# Editing a minibinder for an anti-sigma factor antagonist

The target is an anti-sigma factor antagonist from Actinocatenispora.

Target sequence: MSRPTFELARADRDELAVLTVSGDIDVDTAWRLREELTTALAERDAVVEMSGVDFLDSTGLGVLVAGYQQGRNSGHRLAIAAAPRRVLDILELTQLTTIFNLYPDLDEAIEALLGSASSAG

Starting binder: NIEERIENLKEIIDILRERIKELEREQKDNGKGNSSVIKLLKHVIEFVEPELKEVEKEFKKKKD

Folding the sequences together gives this model.
Amino acid sequence: MSRPTFELARADRDELAVLTVSGDIDVDTAWRLREELTTALAERDAVVEMSGVDFLDSTGLGVLVAGYQQGRNSGHRLAIAAAPRRVLDILELTQLTTIFNLYPDLDEAIEALLGSASSAG
Amino acid sequence: NIEERIENLKEIIDILRERIKELEREQKDNGKGNSSVIKLLKHVIEFVEPELKEVEKEFKKKKD
Repeated sequence: MSRPTFELARADRDELAVLTVSGDIDVDTAWRLREELTTALAERDAVVEMSGVDFLDSTGLGVLVAGYQQGRNSGHRLAIAAAPRRVLDILELTQLTTIFNLYPDLDEAIEALLGSASSAG
Repeated sequence: NIEERIENLKEIIDILRERIKELEREQKDNGKGNSSVIKLLKHVIEFVEPELKEVEKEFKKKKD
């Protein structure tokens, strides 16, 4: 049986970019996430929905950090939604939970960003 | 603004380095096996650090 394929889709909701990513985020695939994430965060706040992610290595983690930096440079926020337990464990051990805005599902992430948009300054 | 980019990059690198120090301290004090997460964090710093050096170079040229 073939390995699960990396998939990445963007579907904006209101003024938010929503990136849905699944499969393995590693050296072979992380560049695609990097491109979409930096493009979105240059224009608007973004949510990365990770419920379908099977694997995240240091390259993938670096891409998320790079996206966060792009958002800070552009005045936009990055939220992570529905990260699986294995991803959450890595984020907790690295303390990147202090950097990323984490939400248990996509709807909560969207509501949080839309509820506080523009007033955060 | 190039100064804000430098500050933002320094801040994220400082956060990662402080976490590494905490994990190293725990490993030393309690024998906790943190080696793999420390290596992961060091790799993330290596991913980010070249951008900081590039932006600092650009800032130095503009001051001249």

All structures and binding effects here are computed predictions, not laboratory measurements.

## Candidate 1

Problem: The starting binder is our first reference. Its Glu22 (first helix) hydrogen-bonds to target Gln95, and its Leu41 (second helix) rests on target Thr94. Do aspartate in place of Glu22 and histidine in place of Leu41 strengthen or weaken the predicted complex?

Solution: They weaken it, and no reliable pose emerges. Aspartate may be too short for the bond, or histidine too polar for the packing.

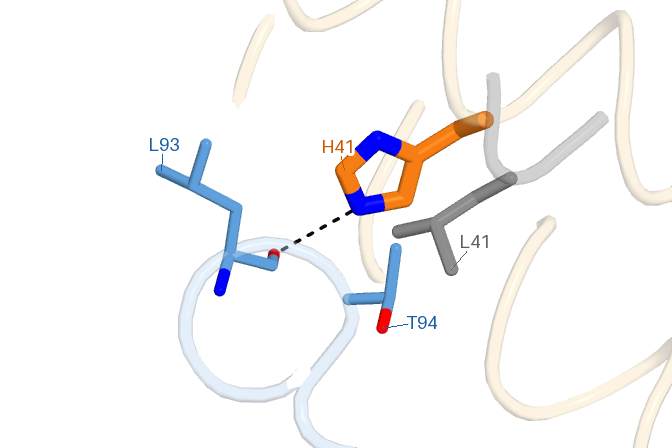
Histidine (orange) in place of the binder's Leu41 (gray), with target Leu93 and Thr94 (blue). The close-ups each come from a single predicted structure, whose polar contacts are dashed; the text goes by what most predictions agree on, which may be fewer bonds.

## Candidate 2

Problem: Arg5, early in the binder's first helix, leans on target Asn73. Could tyrosine in place of Arg5 cost the binder some of its predicted grip?

Solution: Yes, the modelled grip loosens and the pose becomes uncertain. A flexible, charged chain may suit this polar spot better than a rigid ring.

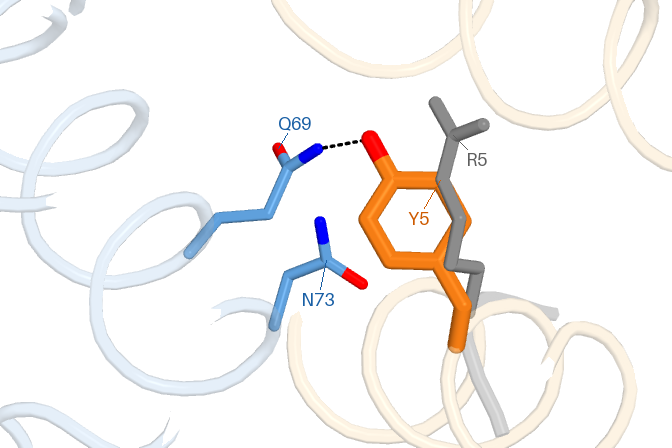
Tyrosine in place of Arg5, with target Gln69 and Asn73.

## Candidate 3

Problem: The binder's Arg5 touches target Asn73, and its Ile15, further along the helix, touches target Ile99. Does tyrosine in place of Arg5, with phenylalanine in place of Ile15, reduce predicted affinity?

Solution: Yes, it reduces it, leaving no dependable pose. Tyrosine was unfavorable alone, so this says little about phenylalanine.

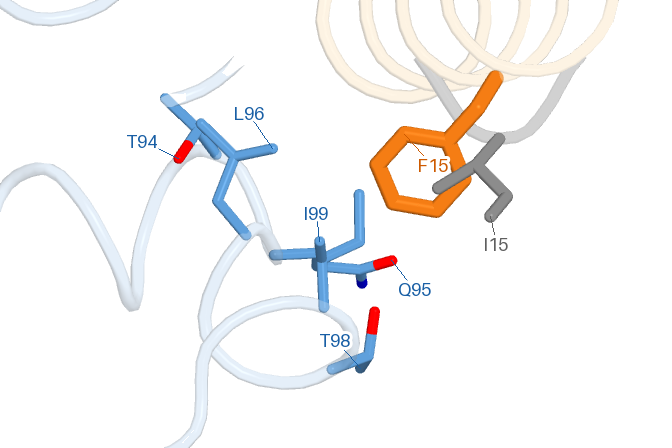
Phenylalanine in place of Ile15, with target Gln95, Leu96 and Ile99.

## Candidate 4

Problem: Val44, in the binder's second helix, sits against target Leu61 and Val65. Is leucine in place of Val44 predicted to gain affinity?

Solution: No, computed affinity falls, and the binder cannot be placed with confidence. Both side chains are hydrophobic, so the likely trouble is too little room for the longer one.

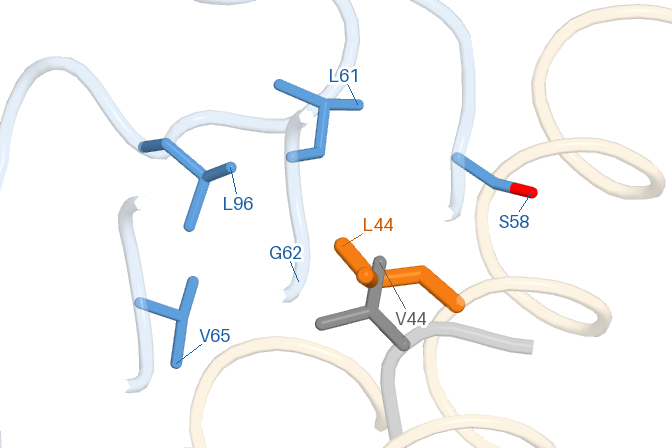
Leucine in place of Val44, with target Leu61, Gly62 and Val65.

## Candidate 5

Problem: In the binder's first helix, Leu9 meets target Gln69, and Ile12 meets target Val65, Gln69 and Ile99. Judge tryptophan in place of Leu9 with phenylalanine in place of Ile12: does predicted binding drop?

Solution: Yes, it drops, with no trustworthy pose. Either ring might crowd the interface, and this pairing cannot tell us which.

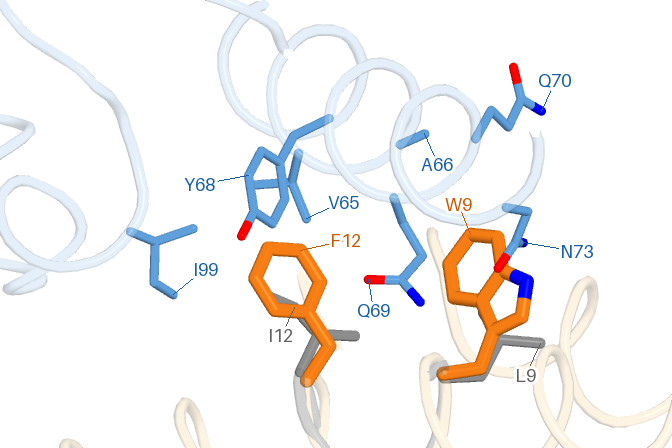
Tryptophan in place of Leu9 and phenylalanine in place of Ile12, with target Val65, Gln69 and Ile99.

## Candidate 6

Problem: The binder's Asn8 hydrogen-bonds to target Arg72 and Asn73, its Leu9 touches target Gln69, and its Ile45 makes no steady contact. Do aspartate in place of Asn8, tryptophan in place of Leu9 and leucine in place of Ile45 strengthen or weaken the modelled complex?

Solution: They strengthen it, and this becomes the reference. Asp8 trades the hydrogen bonds for a salt bridge with target Arg72, Trp9 spreads over target Ala66, Gln69 and Gln70, and Leu45 stays out of contact. Charge pairing and broader coverage plausibly help, though neither is isolated.

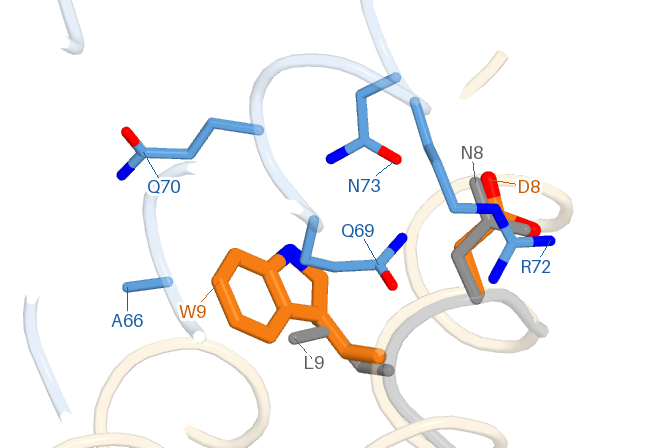
Aspartate in place of Asn8 and tryptophan in place of Leu9, with target Ala66, Gln69, Gln70 and Arg72.

## Candidate 7

Problem: The binder's Ile12 now touches target Val65, Tyr68 and Ile99. Its Phe47, in the second helix, covers target Arg34, Thr59, Gly62, Val63 and Ala66. Could methionine in place of Ile12 and leucine in place of Phe47 cost some predicted grip?

Solution: Yes, the computed grip loosens and the placement is unclear. Hydrophobicity is preserved, so losing isoleucine's branched shape or the flat ring may be responsible.

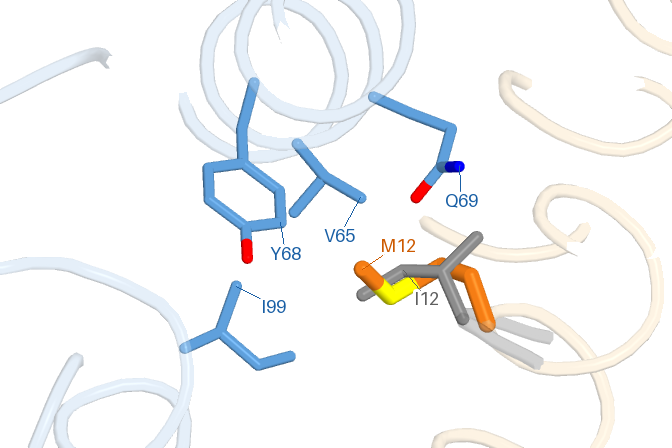
Methionine in place of Ile12, with target Val65, Tyr68 and Ile99.

## Candidate 8

Problem: The binder's Ile15 contacts only target Ile99. Does phenylalanine in place of Ile15, by itself, reduce predicted affinity?

Solution: No, it raises it, and the edit joins the reference. Phe15 reaches target Gln95 and Leu96 as well as Ile99, although the binder's Ile12 loses touch with target Tyr68. The ring probably buries more of this largely hydrophobic patch, a benefit Tyr5 may have masked in candidate 3.

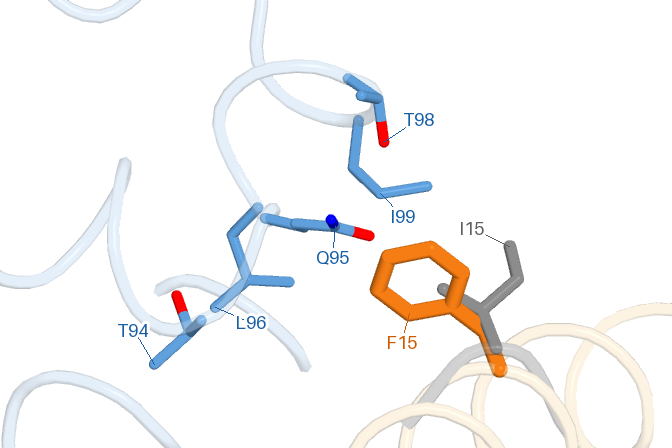
Phenylalanine in place of Ile15, with target Gln95, Leu96 and Ile99.

## Candidate 9

Problem: Leu23, in the binder's first helix, grazes target Leu93, while its Leu41 rests on target Thr94. Is isoleucine in place of Leu23, with arginine in place of Leu41, a predicted gain in affinity?

Solution: No, modelled affinity falls sharply and no pose is convincing. Burying a charge at position 41 is a plausible cause, echoing the polar histidine in candidate 1, but neither edit appears alone.

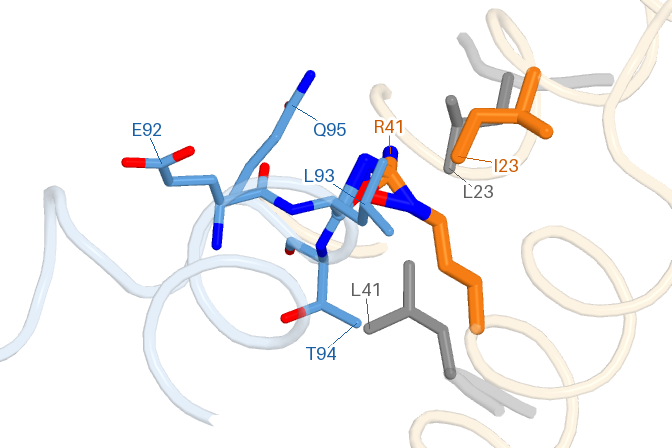
Isoleucine in place of Leu23 and arginine in place of Leu41, with target Leu93 and Thr94.

## Candidate 10

Problem: The binder's terminal Asn1 has no lasting target contact, while its Phe47 lies against target Arg34, Thr59, Gly62 and Val63. Judge serine in place of Asn1 with tyrosine in place of Phe47: does computed binding drop?

Solution: No, it climbs, and both edits carry forward. Tyr47 gives up target Thr59 but keeps the other packing and hydrogen-bonds to Arg34. Ser1 makes no steady contact, so the new hydroxyl on the ring is the likelier contributor, though that is unproven.

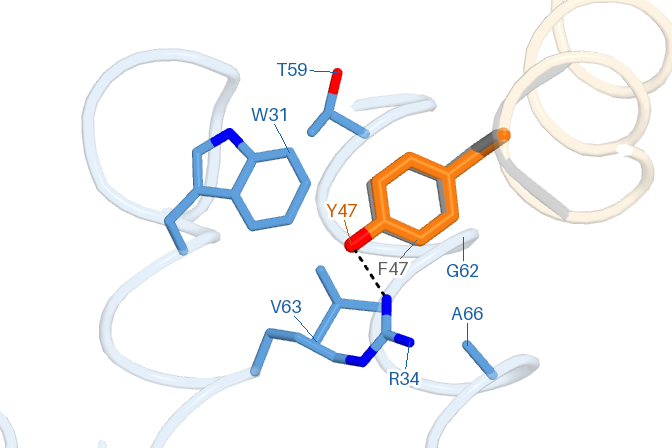
Tyrosine in place of Phe47, with target Arg34, Gly62 and Val63.

## Candidate 11

Problem: The binder's Ile2 has no stable contact, its Ile12 meets target Val65, Gln69 and Ile99, and its Val37 (second helix) meets target Leu93. Do leucine in place of Ile2, phenylalanine in place of Ile12 and isoleucine in place of Val37 strengthen or weaken the predicted complex?

Solution: They weaken it greatly, and the pose is unresolved. Suspicion falls on Phe12, which candidate 5 also carried.

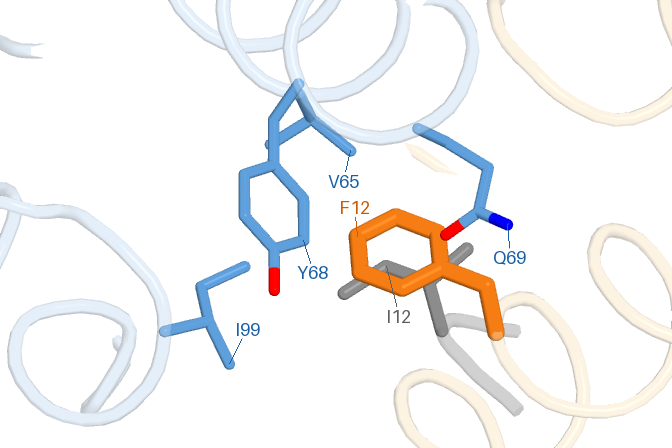
Phenylalanine in place of Ile12, with target Val65, Gln69 and Ile99.

## Candidate 12

Problem: The binder's Ile12 nestles among target Val65, Gln69 and Ile99. Could phenylalanine in place of Ile12, with no other edit, cost some predicted grip?

Solution: Yes, the modelled grip loosens drastically, with no credible pose. This edit alone could therefore explain candidate 11. The site seems shaped for isoleucine and too tight for a ring.

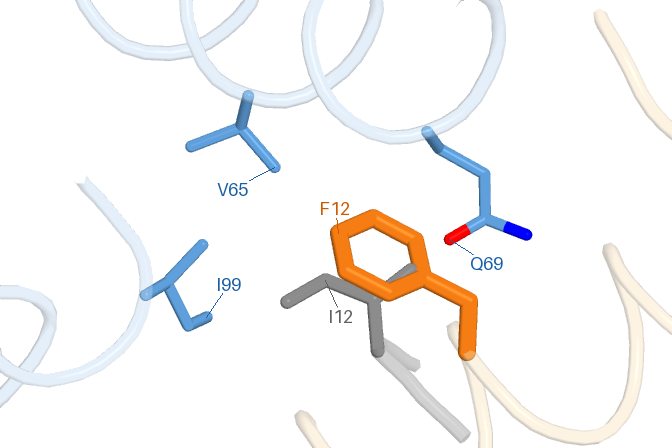
Phenylalanine in place of Ile12, with target Val65, Gln69 and Ile99.

## Candidate 13

Problem: In the binder's second helix, Leu40 touches target Ser58, and Tyr47 bonds to target Arg34 while covering Gly62 and Val63. Do valine in place of Leu40 and glutamate in place of Tyr47 reduce predicted affinity?

Solution: Yes, by a large margin. Val40 still touches target Ser58, but Glu47 retains only target Gly62 and forms no salt bridge with Arg34. The lost ring is the probable cause: an opposite charge nearby does not guarantee pairing.

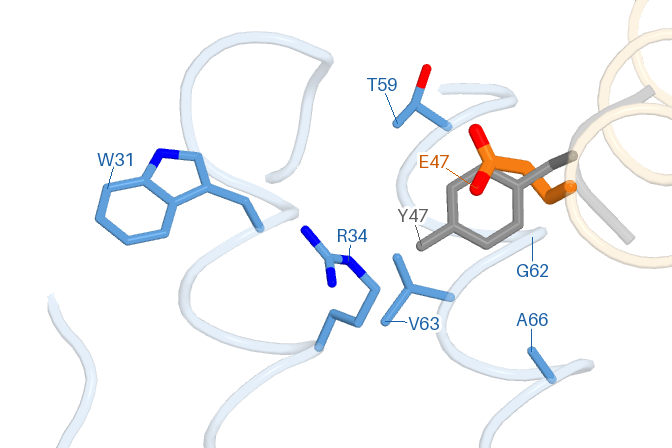
Glutamate in place of Tyr47, with target Arg34, Gly62 and Val63.

## Candidate 14

Problem: The binder's Val37 touches target Leu93, its Leu40 touches target Ser58, and its Tyr47 bonds to target Arg34. Are phenylalanine in place of Val37, tyrosine in place of Leu40 and phenylalanine in place of Tyr47 together predicted to gain affinity?

Solution: No, computed affinity plunges and the binder finds no clear placement. Phe47 lacks the bonding hydroxyl, but earlier references accommodated it, so crowding at position 37 or 40 seems likelier.

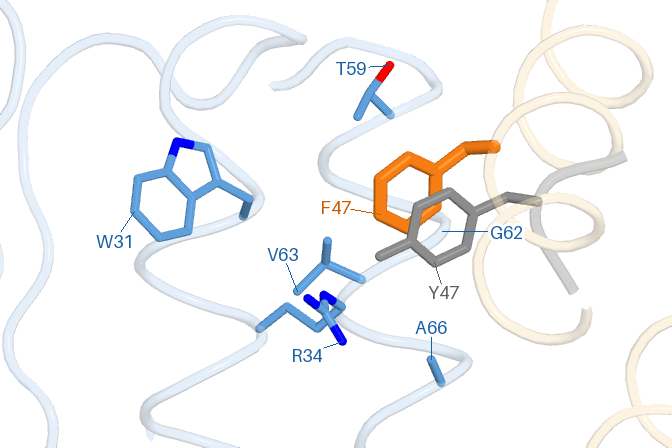
Phenylalanine in place of Tyr47, with target Arg34, Gly62 and Val63.

## Candidate 15

Problem: The binder's Ile12 contacts target Val65, Gln69 and Ile99, and its Phe15 contacts target Gln95, Leu96 and Ile99. Judge threonine in place of Ile12 with leucine in place of Phe15: does predicted binding drop?

Solution: Yes, steeply. Thr12 exchanges its packing for a hydrogen bond to target Gln69, and Leu15 keeps only target Ile99. Elsewhere, the binder's Leu40 gains target Ile90 and its Trp9 loses target Gln70. The new bond apparently cannot repay the lost hydrophobic burial.

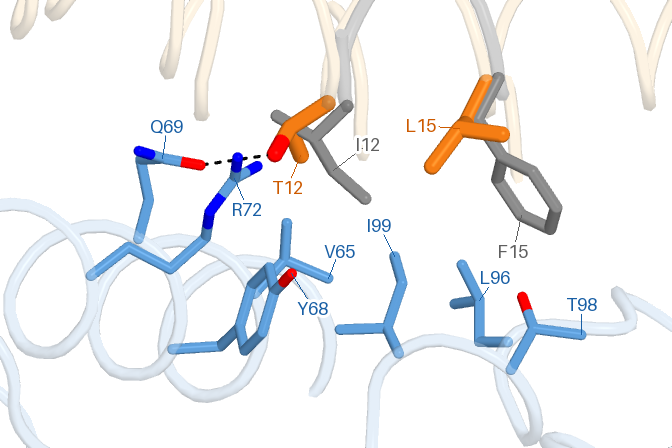
Threonine in place of Ile12 and leucine in place of Phe15, with target Val65, Gln69, Leu96 and Ile99.

## Candidate 16

Problem: In the binder's second helix, Val37 rests on target Leu93 and His43 on target Ser58. Do isoleucine in place of Val37 and glycine in place of His43 strengthen or weaken the modelled complex?

Solution: They strengthen it, and both enter the reference. Ile37 reaches target Thr94 as well as Leu93, while Gly43 only brushes target Ser58. The added methyl group may improve packing; the contacts do not show whether glycine helps.

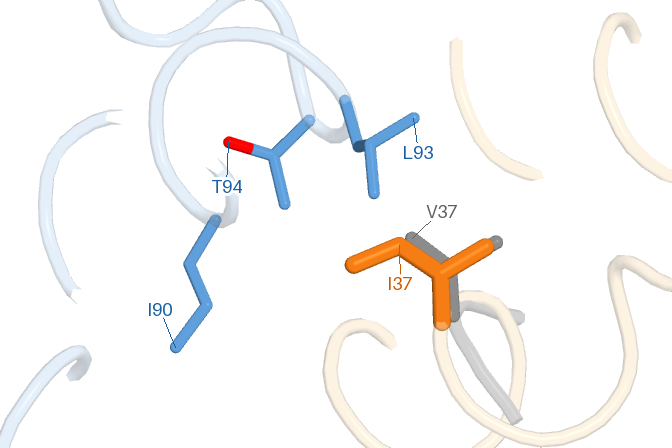
Isoleucine in place of Val37, with target Leu93 and Thr94.

## Candidate 17

Problem: In this updated reference, the binder's Ile12 still meets target Val65, Gln69 and Ile99. Could phenylalanine in place of Ile12 cost some predicted grip here?

Solution: Yes, the computed grip loosens severely, again without a reliable pose. The second-helix edits apparently make no room for the ring.

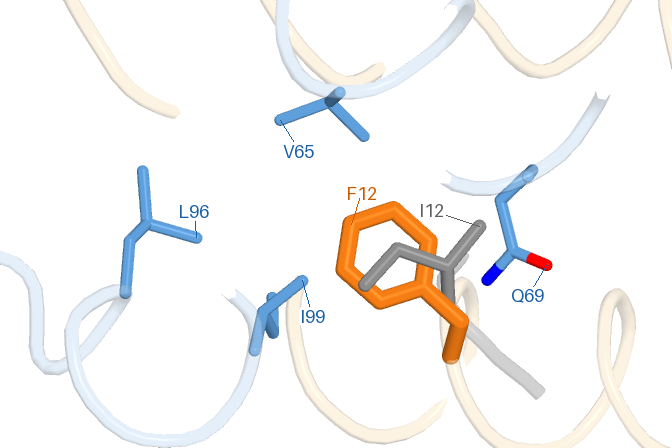
Phenylalanine in place of Ile12, with target Val65, Gln69 and Ile99.

## What the target wants

Candidate 16 is the best design, with a confidently modelled interface and far better predicted binding than the start. It carries Ser1, Asp8, Trp9, Phe15, Ile37, Gly43, Leu45 and Tyr47.

Final binder: SIEERIEDWKEIIDFLRERIKELEREQKDNGKGNSSIIKLLKGVLEYVEPELKEVEKEFKKKKD

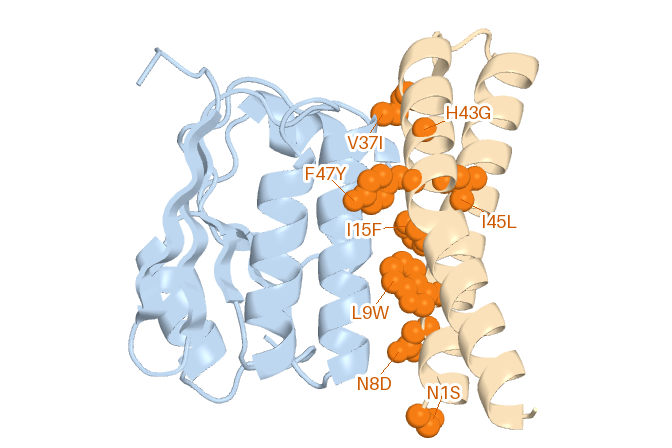
The final complex, with the target pale blue, the binder pale orange and the side chains that differ from the start as orange spheres.

The predictions favor a hydrophobic center of closely fitted aliphatic side chains: binder Ile12 against target Val65 and Ile99, Val44 and Leu40 against target Leu61, and Ile37 and Leu41 against target Thr94. Rings are favored around it, with binder Phe15 at target Leu96 and Ile99, Trp9 along target Ala66, Gln69 and Gln70, and Tyr47 over target Gly62 and Val63. Of the retained edits, only Phe15 is shown to help on its own.

At the polar rim, the favored design pairs binder Asp8 and Glu11 with target Arg72, and binder Glu51 and the Tyr47 hydroxyl with target Arg34. Its Arg19 hydrogen-bonds to the backbone of target Leu93.

The predictions argue most clearly against phenylalanine at binder position 12, and also against leucine at 44 and tyrosine at 5. Combined edits suggest, less firmly, avoiding polar side chains at 12 and 41, rings at 37 and 40, and loss of the ring at 15 or 47.